Reshaping a minibinder against a Halocatena restriction endonuclease

The target was a restriction endonuclease, a DNA-cutting enzyme, from Halocatena, or possibly just one domain of it. The site was a patch where a helix lies beside strands and loops, mixing nonpolar surface with charged side chains.

Target sequence: MGDDGNRFSSLLGGDTSGGRYEWGVRALYDLSPSAFERVVGALYIAEGYEVERAGPTVEGGIDLIAKKSGFIRSKTVVISIIPPGGTVSLPTVKQLERGRGINGAKVGILVRPKPFRDEIRRAATDNGAIELLDGQQLTTRLTDNGVAHPGR

Starting minibinder, 89 residues: MSEEEIAELAEEVKGLTPLREPARRARRRGRGGAPPPEAVRQFRAAAREELRRLSPIDRFDFLMVLDEMPDVTPAEKRFARAVIRALAQ

Predicted complex (target, then binder):
């Protein structure tokens, strides 16, 4: 039986010359729900937000609350994280908007790896304070901000 | 980082905060007050150096562990979050 083991696996790492991990959308689907949350939280931290996990009484499907101070005014966003395999429906958007309003946030962000259907995109657009973050947008921002994949 | 390593870092950060010297301020004031500017600058430099080594994911993990620690005050949590935010700028 061949010795095709771990020695060659250690040589198969990605591009290490720049030290930056380049995300592909499929890598998001390999994440556990908790790992996905960590990646989203890390993105907002890298973008300069103070991030905290929403408390148990916070409604709207909100998982994270992120605050960013400007020299003129601060910005609070609430983030609902739909892990790989999760579903999104019109009630999902409406619940997030309600939670956004209750928490006084400027924006409610709904994030998941899968693209959003037109019905959901229209609902978010009609609301005006709900933003959608799909896997393609997420991986671009993760790469741009140097957020490494949590696996290994 | 392991959960244990992150918890050790959180304890180390607590040890660096000027807010861990309440007895001296309580005696002087009979009422609290802001830490001296030098102490704040030294703490920020030390905390910034320790936290600078963390990846964004490790920083998130650190904040989540810190948030769950029963012996960390709300003021300490706010300070740690502010330091991590400043490192992203």
């Amino acid at each position: 039986m061949g010795d095709d083991g771990n020695r060659f696996s250690s040589l198969l790492g990605g591009d290490t010359s720049g030290g930056r991990y380049e995300w592909g959308v499929r890598a998001l689907y390999d994440l556990s729900p908790s790992a996905f949350e960590r990646v989203v939280g890390a993105l907002y931290i890298a973008e300069g937000y103070e991030v905290e996990r929403a408390g148990p009484t916070v409604e709207g499907g909100i998982d994270l609350i992120a605050k960013k101070s400007g020299f003129i005014r601060s910005k609070t966003v609430v983030i609902s994280i739909i892990p790989p395999g999760g579903t999104v429906s019109l009630p999902t958007v409406k619940q997030l908007e309600r939670g956004r309003g209750i928490n006084g946030a400027k924006v409610g962000i709904l994030v998941r790896p899968k693209p959003f259907r037109d019905e959901i995109r229209r609902a978010a657009t009609d609301n005006g304070a709900i933003e959608l973050l799909d896997g393609q947008q997420l991986t671009t921002r993760l790469t741009d901000n140097g957020v490494a994949h949590p696996g290994r | 980082m392991s959960e244990e390593e992150i918890a050790e870092l959180a304890e180390e950060v607590k040890g660096l905060t000027p807010l861990r010297e309440p007895a001296r301020r309580a005696r002087r004031r009979g009422r609290g007050g802001a830490p001296p500017p030098e102490a704040v600058r030294q703490f920020r430099a030390a905390a910034r150096e320790e936290l600078r080594r963390l990846s964004p994911i490790d920083r998130f993990d650190f904040l989540m562990v810190l948030d769950e620690m029963p012996d960390v005050t709300p003021a300490e949590k706010r300070f740690a979050r502010a330091v991590i935010r400043a490192l992203a700028q």

Every structure and every effect on binding described here came from computer prediction, and none was measured.

The binder began with its third and fourth helices against the target. From the third, P56, I57, R59 and F60 lay along the target helix running from E37 to A46, D61 paired with the target's R38, and M64 reached the strand residues E52 and R53. From the fourth, I84 and A88 met the target's I45 and A46, while R81 and R85 formed salt bridges with its E52 and E50, respectively. A script chose the changes, which are all in the binder, and each mutant was built on the best design so far, called the parent.

The first mutant combined R59F and F60W, and its predicted effect was a reduction in binding relative to the parent. R59 had rested on the target's I45, while F60 had spread across E37, R38, G41, I45, V51 and L64. Glycine has no side chain, so G41 leaves room for a ring to lie close to the helix. Tryptophan may have been too large for that space, but the mutant could not be placed reliably on the target, and either change could have been responsible.

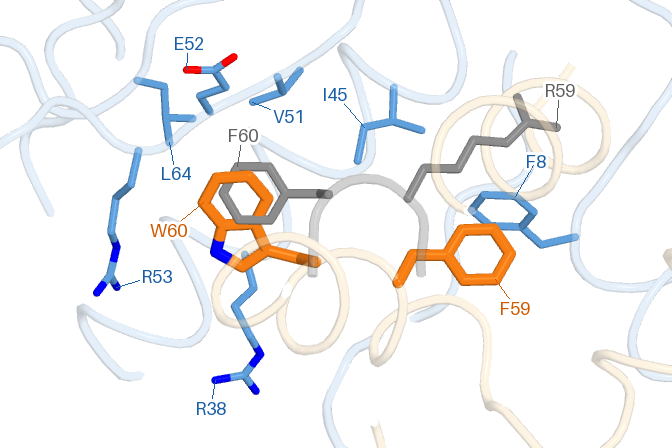
F60W and R59F near the target's R38, I45, V51 and L64, with old side chains in gray, new ones in orange and target residues in blue. Each close-up shows one of several predicted models, with close polar atoms joined by dashes; some don't hold up in repeat predictions, and the text doesn't count them.

The predicted affinity of A88M came out behind the parent's. A88, near the end of the fourth helix, had sat against the target's A46, and with methionine there the binding position became uncertain. Two alanines in contact bring their backbones close together, so a longer side chain probably had too little room.

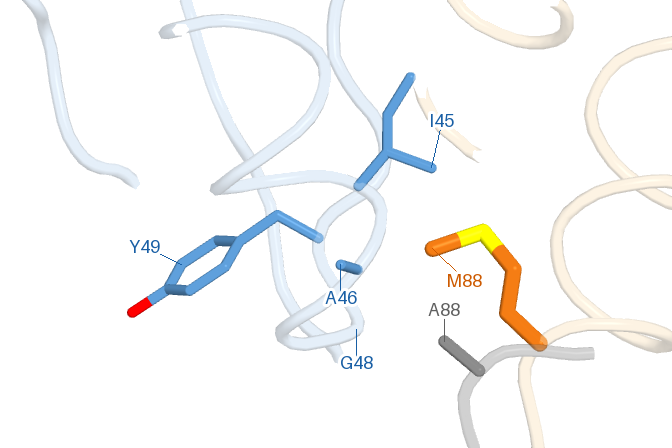
A88M beside the target's I45, A46, G48 and Y49.

With P56R, R59L, F60K and R81L together, the modelled hold on the target was looser than the parent's. No dependable complex emerged. This mutant put positive charges where P56 had covered the target's A42 and A46 and where F60 had covered its largely nonpolar patch, and it removed the charge that paired R81 with the target's E52. Any of these could have been costly, as could losing R59 from beside the target's I45.

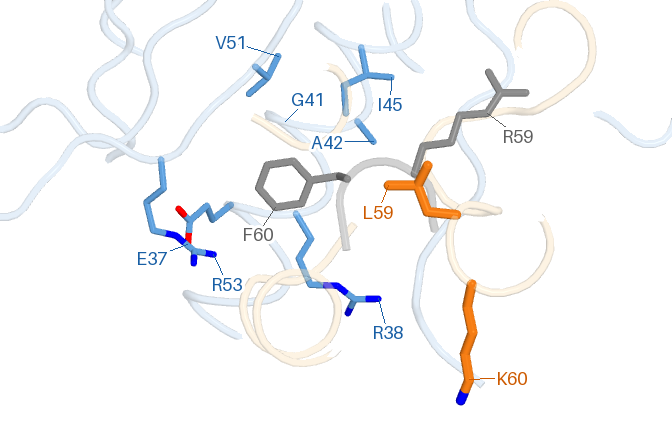
F60K and R59L, laid onto the parent's pose, with the target's E37, R38, G41, I45 and V51.

The pair P56H and R81K also lowered predicted binding, and left the binder without a well-defined position. Lysine kept the charge that R81 had offered the target's E52, though with a shorter reach. Histidine was a larger departure, placing a polar ring where compact proline had met the target's A42 and A46. Their separate effects were unknown.

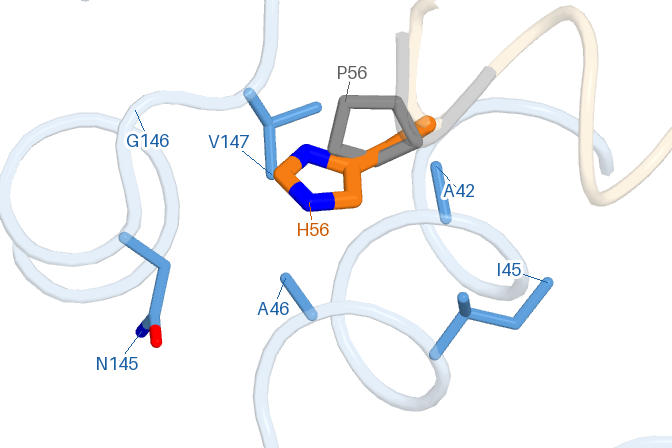
P56H near the target's A42, A46, G146 and V147.

F60V alone came out behind the parent in computed affinity. The broad contact that F60 had made, from the target's helix across to V51 and L64, gave way to an uncertain placement. Valine is hydrophobic too, but short and branched, which suggested that this spot needed the reach and flat face of a ring.

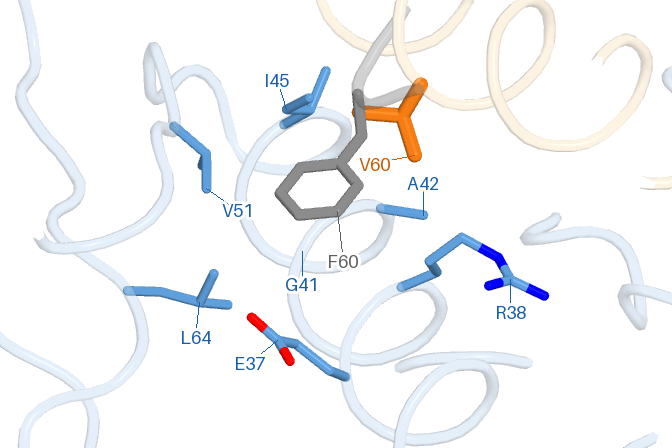
F60V among the target's E37, R38, G41, I45, V51 and L64.

A47I gave a far firmer predicted hold than the parent. Position 47 lies in the binder's second helix, and neither alanine nor isoleucine made steady contact with the target, so the contacts did not explain the gain. The larger hydrophobic side chain may have improved packing within the binder and steadied its binding helices. This mutant became the parent.

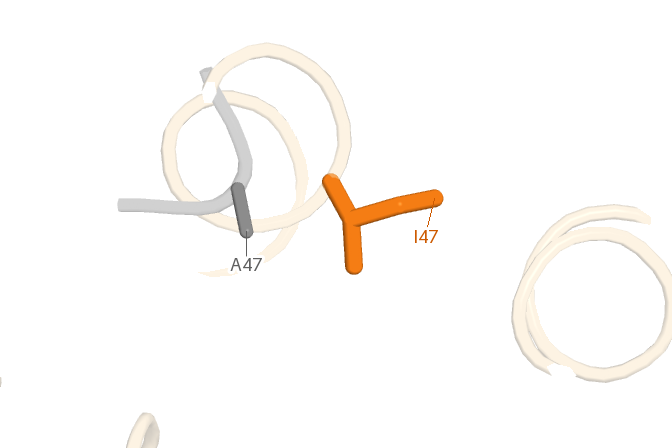
A47I in the binder, with no target residue close enough to be drawn.

The effect of F60Y on predicted binding was about neutral. Tyrosine covered the same target residues as phenylalanine, and its hydroxyl added a hydrogen bond to the target's E37. An exposed hydrogen bond often earns little, because both partners must give up water to form it. The parent kept F60.

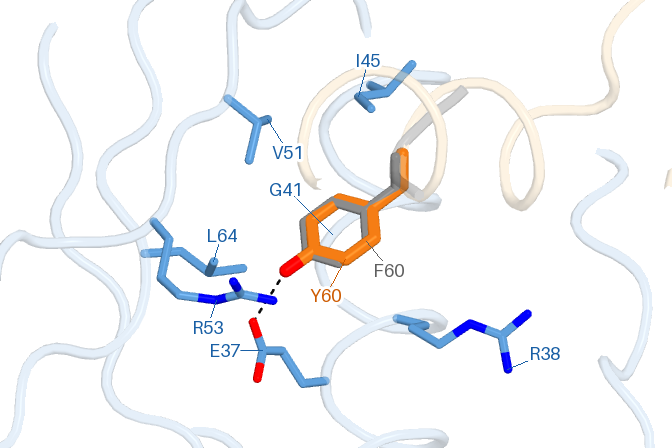
F60Y with the target's E37, R38, G41, I45, V51 and L64.

I84V came out about even with the parent in modelled affinity. Valine, one carbon smaller, still rested on the target's I45, so a shorter branched side chain appeared sufficient. Elsewhere, the binder's I57 traded contact with the target's R38 and V39 for contact with P150. The change was not kept.

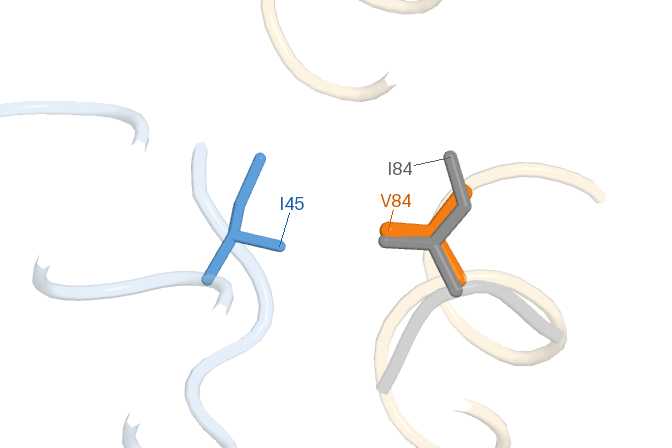
I84V against the target's I45.

L63F together with I84A made the predicted hold much looser. L63, in the third helix, had only grazed the target's I45 and V51, and I84 had lain against I45. Neither replacement kept a steady contact, and a new hydrogen bond from the binder's R81 to the backbone of the target's V51 did not make up the difference. Alanine was plausibly too short to reach I45, although the phenylalanine may also have disturbed the binder's own packing.

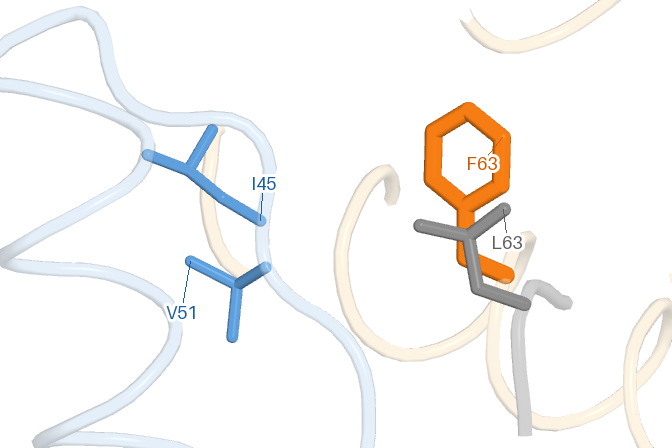
L63F near the target's I45 and V51.

R85F reduced predicted binding. In the parent, R85 had lain along the target's Y49 and E50, forming a salt bridge with E50 and a hydrogen bond with S69. Phenylalanine touched G48 and E50 but could make neither polar interaction. This acidic edge of the site seemed better served by a positive, hydrogen-bonding side chain than by a nonpolar ring.

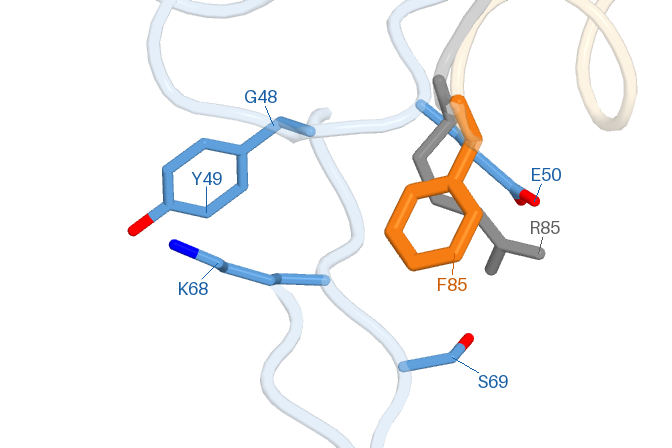
R85F beside the target's G48, Y49, E50 and S69.

The computed affinity of P56F fell far behind the parent's. P56 had nestled against the target's A42, A46 and V147, whereas the mutant had no convincing bound arrangement. Phenylalanine probably overfilled this shallow spot, and proline's rigidity at the start of the third helix may have mattered too. Both ideas would also fit the earlier mutants carrying arginine or histidine here.

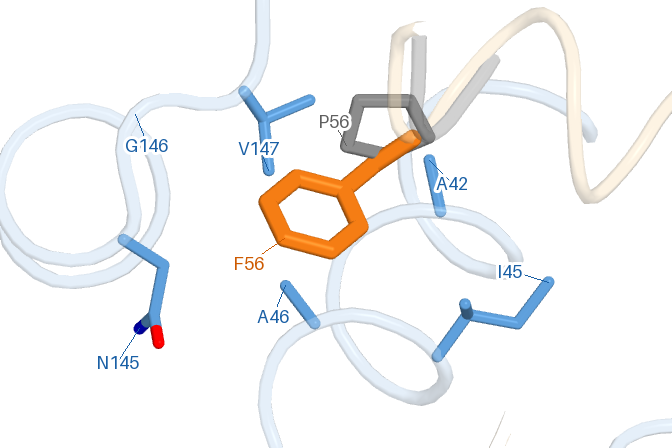
P56F near the target's A42, I45, A46 and V147.

With F60L and I84F, the modelled hold was far looser, and the binder could not be positioned with any confidence. Both original residues had touched the target's I45. The mutant took the ring away from the broad patch around the target's G41 and added one where isoleucine or valine had sufficed. Leucine may have covered too little, phenylalanine may have crowded I45, or both.

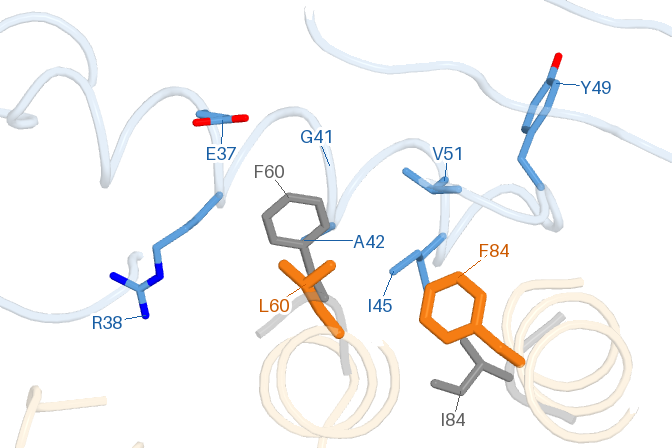
F60L and I84F, laid onto the parent's pose, with the target's R38, G41, I45, Y49 and V51.

P22A combined with D67E improved predicted binding. Position 22, in the first helix, had no steady target contact before or after. D67 had only brushed the target's R53, and the longer glutamate came near the target's E52, a like charge that would ordinarily repel it. The binder's I57 also picked up the target's P150. These contacts offered no clear explanation, though alanine and glutamate both generally suit helices better than the residues they replaced. Both changes passed into the new parent.

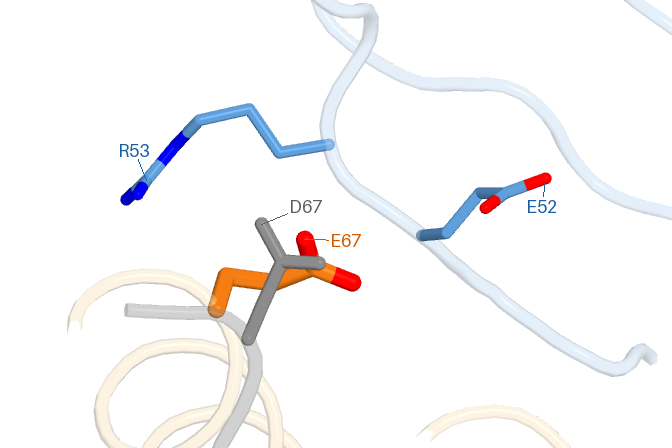
D67E near the target's E52 and R53.

F60Y, tried on this new parent, again came out about even in predicted affinity. The ring kept its contacts and the hydroxyl again reached the target's E37, while the binder's P56 gained contact with the target's V147. Tyrosine and phenylalanine looked interchangeable in both backgrounds, and the parent stayed as it was.

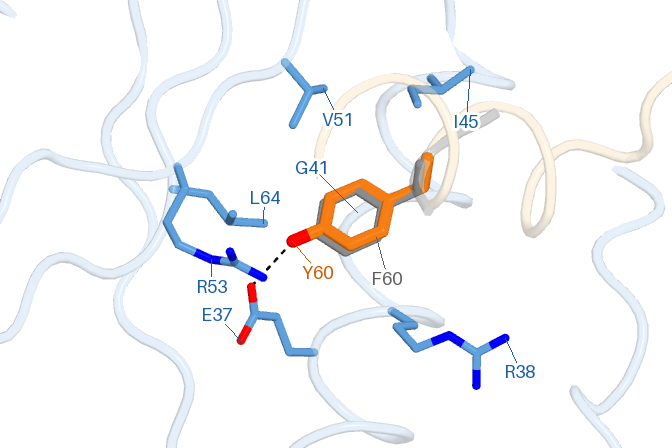
F60Y with the target's E37, R38, I45, V51 and R53.

A mutant carrying I57L, M64Y, E67W and Q89I had a much looser computed hold. I57 had fitted among the target's R38, V39, A42, V147 and P150, M64 had lain on R53, E67 had been near E52, and the terminal Q89 had skimmed S69. No trustworthy placement was found for their replacements. Two large rings beside the charged strand may have been hard to accommodate, but no single change could be blamed.

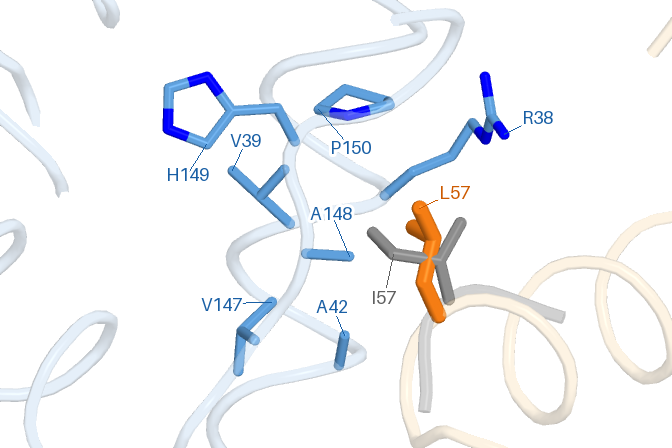
I57L among the target's R38, V39, A42, V147 and P150.

I57P caused a large reduction in predicted binding, with no clear bound position. Isoleucine had bridged the target's helix and the loop carrying V147 and P150. Proline likely could not span that gap, and a second proline directly after the binder's P56 may have distorted the start of the third helix.

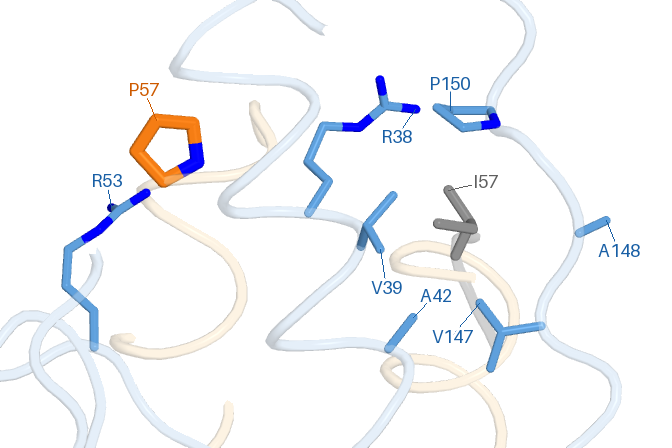
I57P, laid onto the parent's pose, with the target's R38, V39, A42, V147 and P150.

The combination of F60Y, V65A, I84V and A86E came out ahead of the parent in predicted affinity. Y60 made its hydrogen bond to the target's E37, V84 stayed on the target's I45, and positions 65 and 86 had no steady target contact before or after. Around them, the binder's P56 gained the target's V147, and E67 settled against E52 and hydrogen-bonded to the backbone of R53, while R81 lost its salt bridge with E52. F60Y and I84V had each been neutral alone on earlier parents, so the gain may have come from the other two changes or from the combination. All four were carried forward.

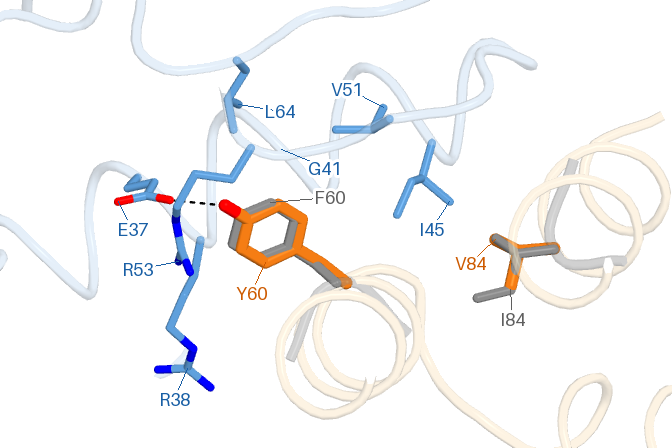
F60Y and I84V with the target's E37, R38, G41, I45 and V51.

Y60F, A82V, R85K and A88I together left the predicted hold far looser than the parent's. F60 kept the ring contacts but lost the hydrogen bond to the target's E37. V82, like alanine before it, hardly reached the target's E50, and K85 preserved the salt bridge there. I88 touched the target's G48 as well as A46, while R81 regained its bridge with E52 and lost contact with E50. So little was lost that the contacts did not account for the drop. Extra bulk at position 88 was one suspect, given A88M, but it was not isolated here.

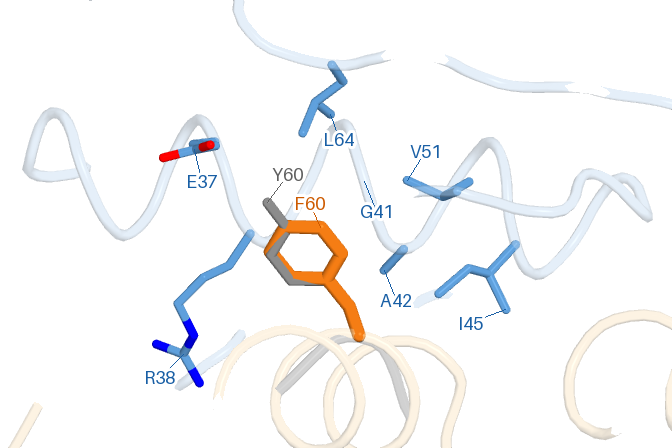
Y60F among the target's E37, R38, G41, I45, V51 and L64.

The best design overall was therefore the one carrying P22A, A47I, F60Y, V65A, D67E, I84V and A86E. It was predicted to bind far better than the start, with a confidently modelled interface.

Final sequence: MSEEEIAELAEEVKGLTPLREAARRARRRGRGGAPPPEAVRQFRAAIREELRRLSPIDRYDFLMALEEMPDVTPAEKRFARAVVRELAQ

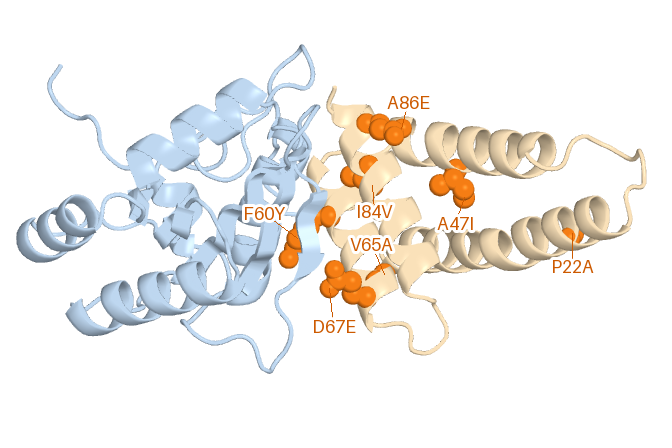
The whole final complex, with the target in pale blue, the binder in pale orange and the side chains that differ from the start as orange spheres.

The predictions favored a binder that covered the target's helix with closely fitted side chains. At the center was phenylalanine or tyrosine at position 60, lying over the target's G41, I45, V51 and L64. Beside it, they favored compact proline at 56 and isoleucine at 57 against the target's A42 and V147, isoleucine or valine at 84 against I45, and small alanine at 88 against A46.

Around that center, the favored design matched the target's charges, with R85 on its E50, D61 on its R38 and E68 on its R53, though only position 85 was tested among these. M64, E67 and R81 completed the contact along the strand. The predictions argued against bulk at 56 or 88, a small side chain at 60, proline at 57 and a nonpolar ring at 85. They also favored looking beyond the contact surface, since isoleucine at 47 brought a large predicted gain without any steady contact with the target.